# A minibinder for a phage lysozyme family protein

This site on a phage lysozyme family protein posed a problem of mixed chemistry. Acidic side chains, basic side chains, nonpolar patches and an exposed strand edge lay close together, and a binder had to accommodate them all. The 68-residue starting design approached them with two helices and a long connecting loop.

Target sequence: MTQIEKNREAFLTMIRVSEGTAATEGYRTLFGGELFSGFTDHPRRIVTRTMNGRSISSSAAGAYQFLKRTWDEIAMRLDLPDFSPKSQDAAALELIRAAGALGDVDAGQFALAVHKVRRIWASLPGAGYGQPEQNLEQLQAAYQAAGGVING

Starting binder: MSLRKLRRMIRRARNFLRSMDDGPDASDENGEPTSYYAAYIGLPPPNDPAHRRRVERELRRLLRELAR

Structure prediction before any mutation:
Amino acid sequence: MTQIEKNREAFLTMIRVSEGTAATEGYRTLFGGELFSGFTDHPRRIVTRTMNGRSISSSAAGAYQFLKRTWDEIAMRLDLPDFSPKSQDAAALELIRAAGALGDVDAGQFALAVHKVRRIWASLPGAGYGQPEQNLEQLQAAYQAAGGVING
Amino acid sequence: MSLRKLRRMIRRARNFLRSMDDGPDASDENGEPTSYYAAYIGLPPPNDPAHRRRVERELRRLLRELAR
């Protein structure tokens, strides 16, 4: 496996750590933590939770907490056959590419890549959606532990 | 194109059009959207009429192909 491939897998692992979906069942996680069953398609369920005194509703699902509309666009673009872990990983990489961050991941520019994708995942530092945000240093540690390298 | 792939493409187009008609995917207590997937990450904006028309045309073409 090339270092580029290792960086991509490590970055995806970092996102799953940040989103609280790193365990095996993370690919079946709804917004709010309940599990759905089956990988035929995005579950398309809207869940409401109170966070920091605010009511937030979301269709986020899977290891990368895809909104149903985001999933529909990416699944169509890539012709994904299902909502399996493999399909979810591919979709997450496409979101990173669409945000202009994939080259930064490949080149080991970790902090820049996180900055560019910060508005995609609510748990990333700087996301600004009023949901709990993770510490960048902890995410960097998760990325490196997963085999990612940082260059400068 | 295989019949399985054709049916999958039709399902994708239908799902996308349904998703454009749904309410916000993420919203606050006032019902205001709390995320914008399109412009920030280089996707077409939600409810872009031109993008919708392109998907509708694609769906019509796929349905004609299925009917052959």
């Amino acid at each position: 496996m090339t270092q580029i491939e290792k960086n991509r897998e490590a970055f995806l692992t970092m996102i799953r750590v940040s989103e609280g979906t790193a365990a095996t069942e993370g690919y079946r996680t709804l917004f709010g933590g309940e599990l759905f069953s089956g990988f035929t398609d995005h579950p398309r369920r809207i869940v409401t939770r109170t966070m920091n005194g605010r009511s937030i509703s979301s269709s986020a699902a899977g290891a990368y907490q895809f909104l149903k509309r985001t999933w529909d666009e990416i699944a169509m673009r890539l012709d994904l056959p299902d909502f399996s872990p493999k399909s979810q990983d591919a979709a997450a990489l496409e979101l990173i590419r669409a945000a202009g961050a994939l080259g930064d991941v490949d080149a080991g520019q970790f902090a820049l890549a996180v900055h560019k994708v910060r508005r995609i995942w609510a748990s990333l530092p700087g996301a600004g959606y009023g949901q709990p945000e993770q510490n960048l240093e902890q995410l960097q540690a998760a990325y490196q532990a997963a085999g990612g390298v940082i260059n400068g | 194109m295989s019949l399985r792939k054709l049916r999958r493409m039709i399902r994708r187009a239908r799902n996308f059009l349904r998703s454009m008609d749904d309410g916000p995917d993420a919203s606050d207590e006032n019902g205001e959207p709390t995320s914008y997937y399109a412009a920030y990450i280089g996707l077409p904006p939600p409810n872009d009429p031109a993008h919708r028309r392109r998907v509708e045309r694609e769906l019509r073409r796929l349905l004609r192909e299925l009917a052959r």

Nothing here was measured: every structure and every effect on binding was predicted. Each mutant was built on the working design, meaning the best so far, and compared with it. Replacements always refer to the binder.

## The long loop and its neighbours in helix 1

Y40→A + P46→A was predicted to be harmless but no improvement, so the starting design stayed. Binder Y40 had rested against target R119, which alanine hardly reached, while A46 sat closer to target R69 than proline had. These changes may have been minor or may have cancelled out.

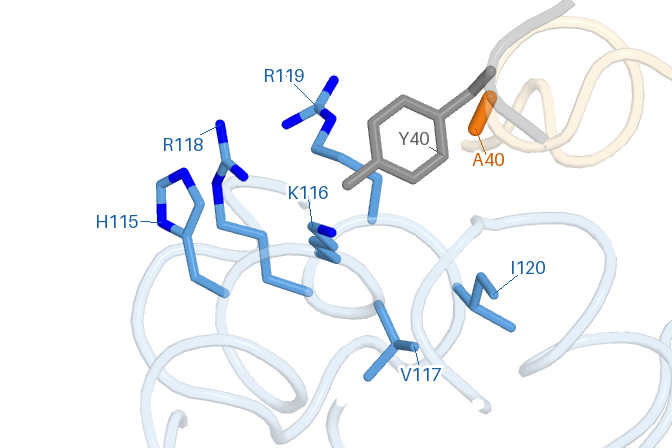
Y40→A near target R119 and I120, with the old side chain gray, the new one orange and target residues blue. Each close-up shows one of several predicted models, with close polar atoms joined by dashes; a bond that most other predictions lack is treated as absent in the text.

D25→Y + D28→T + E29→N scored below the working design and was dropped. The mutant could not be placed reliably. Binder D25 had formed a salt bridge with target K68 and hydrogen bonds to the backbone of S59 and R69, so a bulky, neutral ring there was a plausible cause.

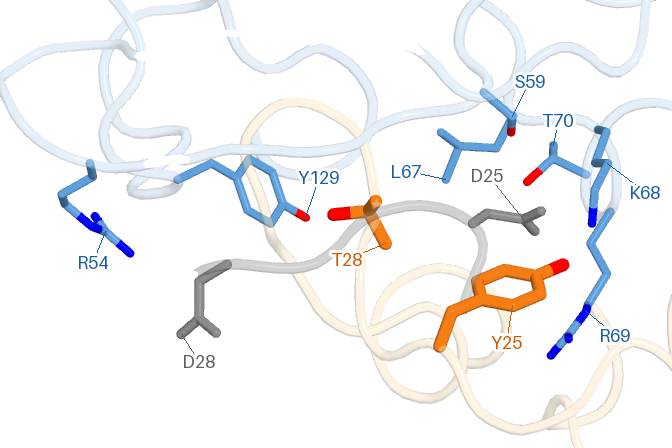
D25→Y and D28→T laid onto the earlier pose, near target R54, S59, K68 and R69.

With R18→F + S27→N + I41→V, predicted affinity fell, and none of the three was kept. Previously, binder R18 had been near the like charge of target R44, S27 had paired with the backbone of target S57, and I41 had touched target I120. The mutant's binding mode was too uncertain to explain the loss.

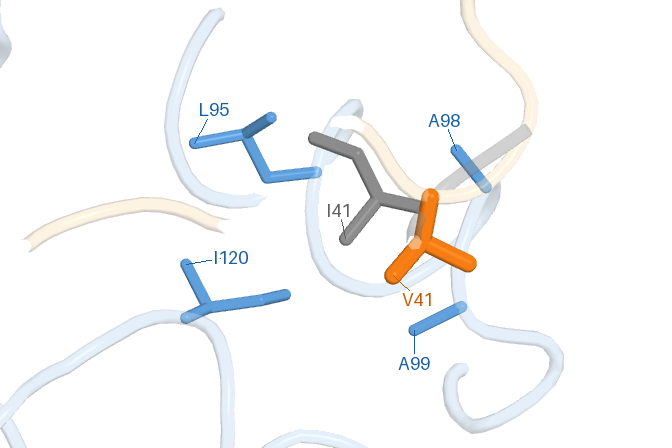
I41→V among target L95, A98, A99 and I120.

F16→Y + A26→S + E29→L left predicted affinity about level and was not adopted. Binder Y16 retained the ring's contacts with target D72, E73 and M76 and added a hydrogen bond to E73. Position 26 still met target S58, while L29 exchanged backbone pairing with target S55 for contacts with R54, I56 and G130.

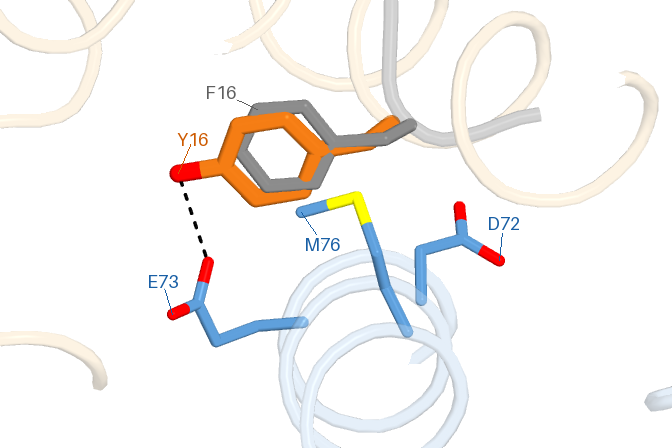
F16→Y beside target D72, E73 and M76.

M20→E + S27→T + G42→P was predicted to be helpful and became the working design. Binder E20 formed a salt bridge with target R69, which methionine had only grazed, and T27 preserved the pairing with target S57. Where glycine had offered little, P42 lay against target A98, A99 and I120. Charge pairing, nonpolar burial or a stiffer loop could each have contributed.

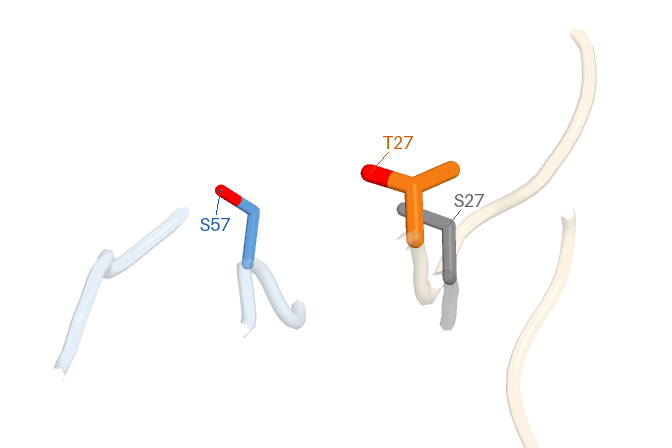
S27→T beside target S57.

## The helical face and the strand edge

R12→K + S19→E had a strongly negative predicted effect and was rejected. No dependable model of the complex emerged. Binder R12 had lain along target A75 and M76 and bonded to the backbone of L80, an arrangement that lysine might not reproduce. Binder S19 had hydrogen-bonded to target R44, K68 and D72, and glutamate could have crowded that spot or repelled D72.

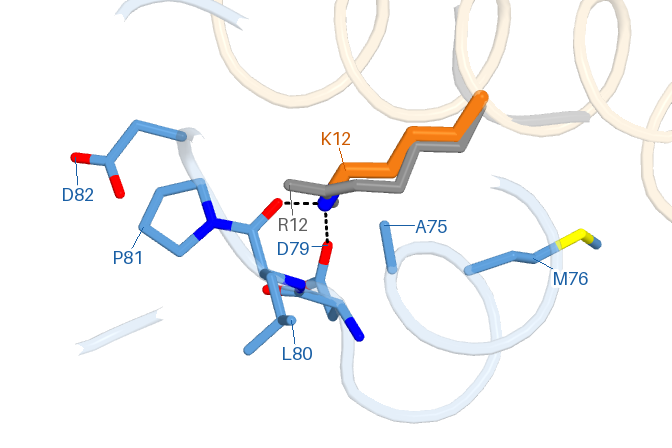
R12→K near target A75, M76, D79 and L80.

E29→D + P44→S was predicted to be neutral, leaving the working design unchanged. Binder D29 paired with target S55 as before, which made sense for a bond between backbones. Unlike proline, binder S44 hydrogen-bonded to target R69 and E73, but such bonds may have done little more than replace bonds to water.

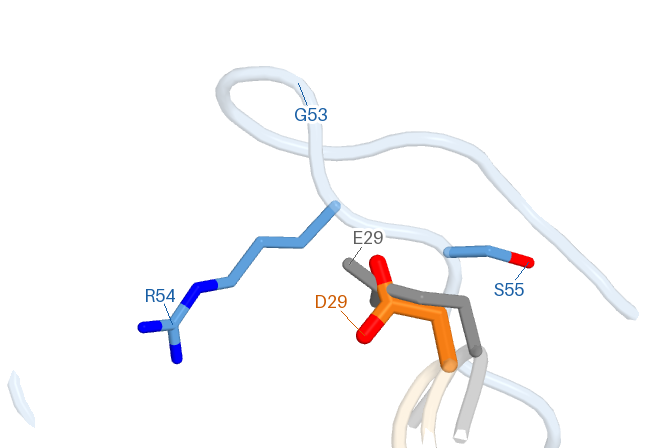
E29→D beside target G53, R54 and S55.

With M9→R + F16→V, predicted affinity rose sharply, and both replacements were carried forward. Binder M9 had scarcely reached target D79, whereas R9 formed a salt bridge with it. V16 rested on target D72 and M76, where the ring had met E73 and M76, and binder N15 also settled against D72. Better charge matching and a closer helix fit were both plausible, though neither was tested alone.

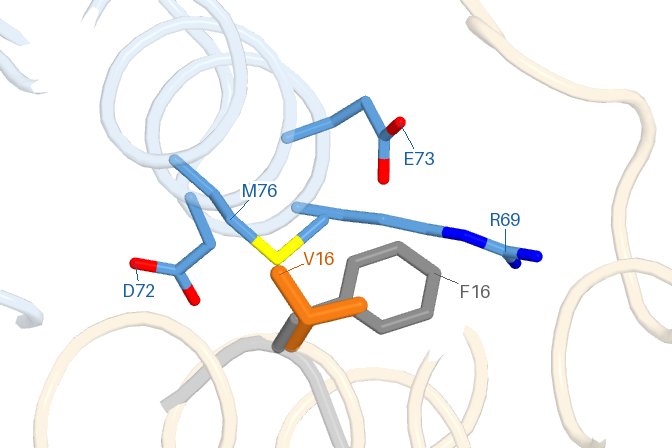
F16→V facing target R69, D72, E73 and M76.

D25→W + I41→R was predicted to be harmful and was discarded. Binder W25 held none of aspartate's contacts with target S59, L67, K68 and R69, and R41 gave up isoleucine's packing against target T70, L95 and I120. The binder shifted and lost its backbone pairing with target S55 and S57. Excess bulk at 25, or charge in the nonpolar patch, may have displaced the loop.

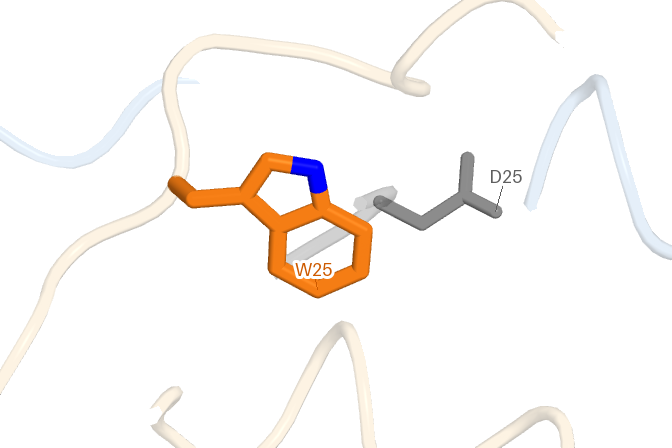
D25→W with the old binder laid onto the new pose and no target residue near enough to draw.

S19→T + P46→A + N47→D was expected to reduce affinity and was not kept. Binder T19 still bonded to target D72 but switched from target K68 to R44. Position 46 stayed against target R69, and position 47 had no lasting contact in either form. These modest changes did not clearly explain the decline.

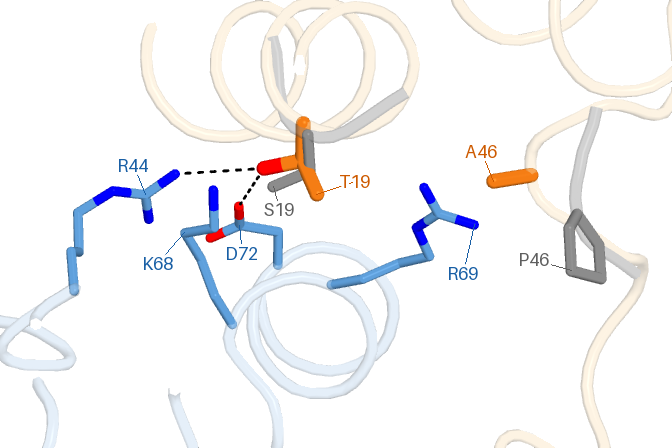
S19→T and P46→A with target R44, K68, R69 and D72.

R12→G + Y36→R scored far below the working design and was rejected. Glycine removed binder R12's salt bridge to target D41, its bond to the L80 backbone and nearly all its packing, and may also have destabilized the helix. Meanwhile, position 36 moved from target I56 to Y129, so the loss could not be assigned to one replacement.

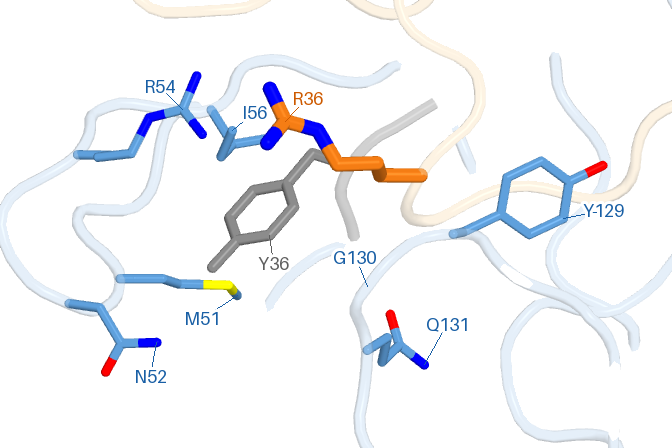
Y36→R near target R54, I56, Y129 and Q131.

For V16→N + D25→I, predicted affinity fell steeply, and the working design stood. Binder N16 stayed on target M76 and bonded to E73, but left D72. I25 lost aspartate's network and paired with the backbone of target S57 in place of S59, while binder T27 and E29 lost their strand pairing. The loop appeared to have slipped out of register.

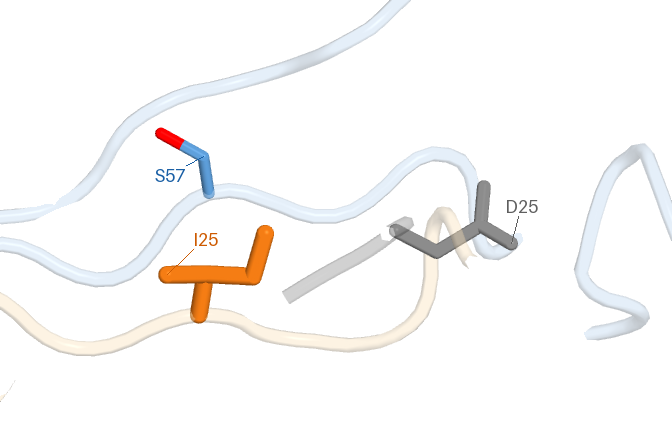
D25→I beside target S57, with the old binder laid onto the new pose.

## The middle and far end of the loop

L43→N + P44→R was predicted to be harmless, though it brought no gain and was not retained. Position 43 made only glancing contact before and after. The binder's new R44 lost proline's contact with target E73 and approached the like charge of target R69. New contacts elsewhere, including a salt bridge from binder D28 to target R54, may have compensated.

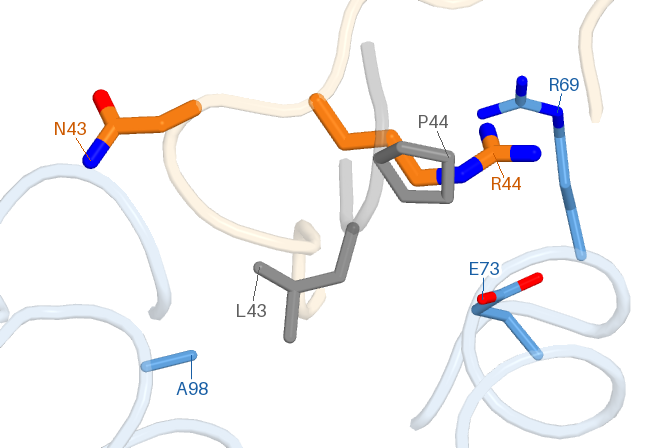
L43→N and P44→R near target R69, E73 and A98, with the old binder laid onto the new pose.

The predicted effect of E29→N + Y36→I was negative, and the mutant was set aside. Binder N29 kept its backbone pairing with target S55 and even added contacts there and at R54. However, I36 only brushed target I56, on which tyrosine had rested, suggesting that the shorter side chain lacked the necessary reach.

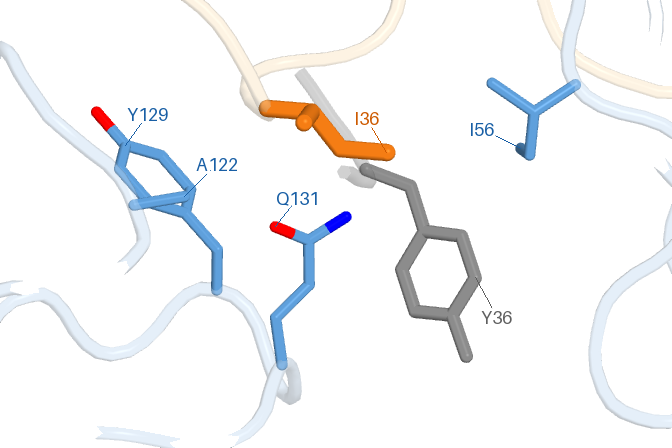
Y36→I near target I56, Y129 and Q131, with the old binder laid onto the new pose.

S35→Y + A39→T scored about level with the working design, which stayed in place. Both serine and tyrosine at binder position 35 touched target Y129. T39 engaged more than alanine had, bonding to the backbone of target Q65 and meeting I120 and W121, while binder D25 lost its packing against target R69. The added contact brought no net predicted benefit.

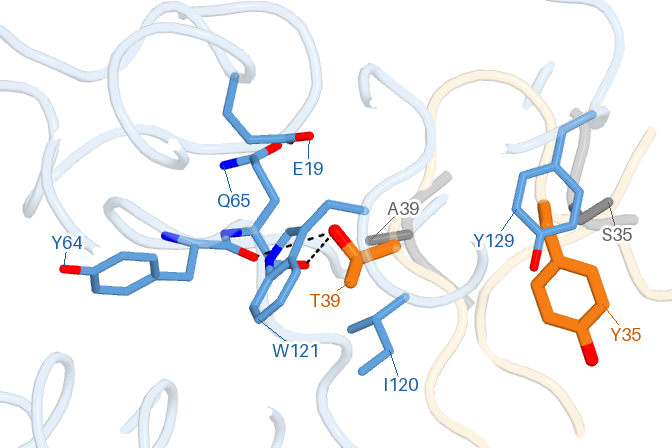
A39→T and S35→Y near target Q65, I120, W121 and Y129.

## The two helices and the start of the loop

E20→M + E58→R was expected to enhance affinity and became the working design. By this stage binder E20 hardly reached target R69, so restoring methionine, itself only marginally in contact, probably cost little. In helix 2, R58 lay against target M76, where glutamate had made no stable contact. Both replacements also removed negative charge, which may have suited the acidic stretch of the target helix.

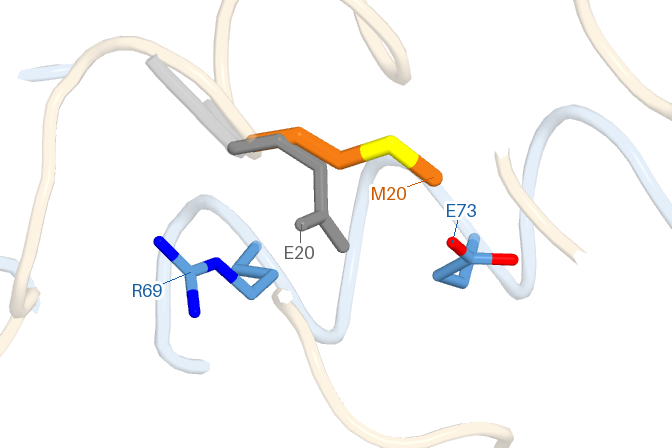
E20→M near target R69 and E73.

K5→D + R8→E made little difference to predicted affinity and was not adopted. Binder K5 had been peripheral, but R8 had formed a salt bridge with target D79 and touched P81. Neither new acid engaged the target. Binder R12 moved its salt bridge from target D41 to D79, perhaps covering for the missing arginine.

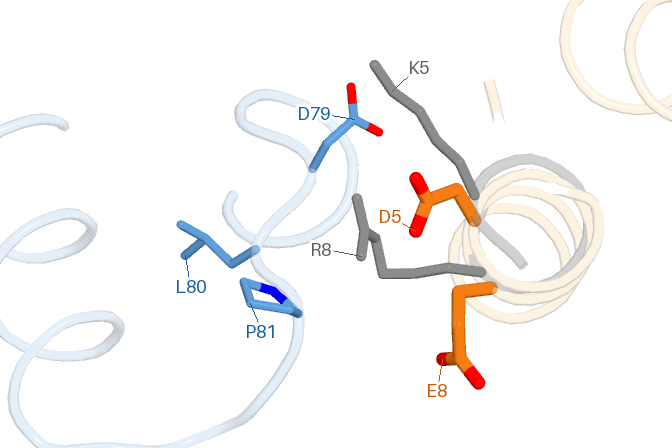
R8→E and K5→D near target D79, L80 and P81.

R12→M + D25→Y was predicted to be harmful and was dropped. Binder M12 packed against target M76, D79 and L80 but could not make arginine's polar bonds. Y25 kept the backbone pairing with target S59 but lost the salt bridge to K68. Packing alone seemed a poor substitute for the charged groups at one or both positions.

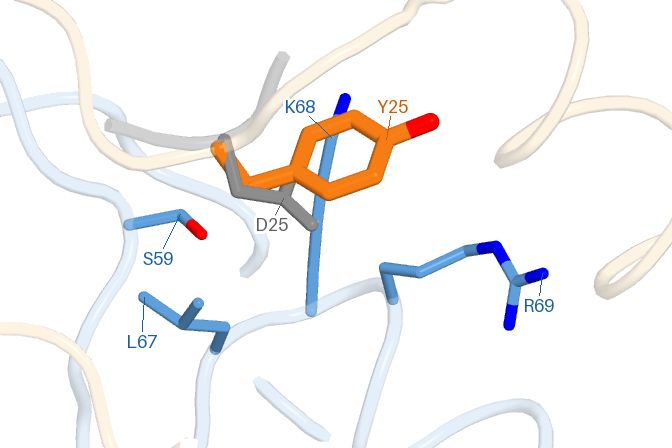
D25→Y beside target S59, L67, K68 and R69.

## The whole interface

The best design overall carried M9→R + F16→V + S27→T + G42→P + E58→R. It scored far above the starting design, and its interface was predicted with confidence.

Final binder: MSLRKLRRRIRRARNVLRSMDDGPDATDENGEPTSYYAAYIPLPPPNDPAHRRRVERRLRRLLRELAR

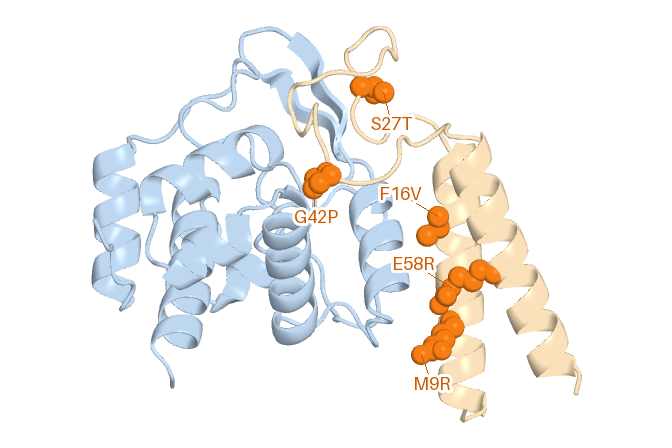
The final complex, with the target pale blue, the binder pale orange and side chains that differ from the start as orange spheres.

Along the binder's helices, the predictions favored arginines at 9 and 12, facing target D79 and D41, together with a compact V16 and the long R58 against target M76. They also favored a small, hydrogen-bonding serine at 19, between target K68 and D72. Because replacements came in groups, these preferences for single positions remained inferences.

In the loop, the predictions favored aspartate at 25, bridging to target K68 and bonding to the nearby backbone. Binder positions 27 and 29 paired with the target strand through their backbones and tolerated some variety in side chain. An aromatic Y36 against target I56 and a nonpolar I41 and P42 near target L95 completed the preferred pattern.

The changes to avoid were bulky, uncharged residues at binder position 25, loss of arginine at 12, and departures from S19, Y36 or I41. Every mutant that included one of these had lower predicted affinity.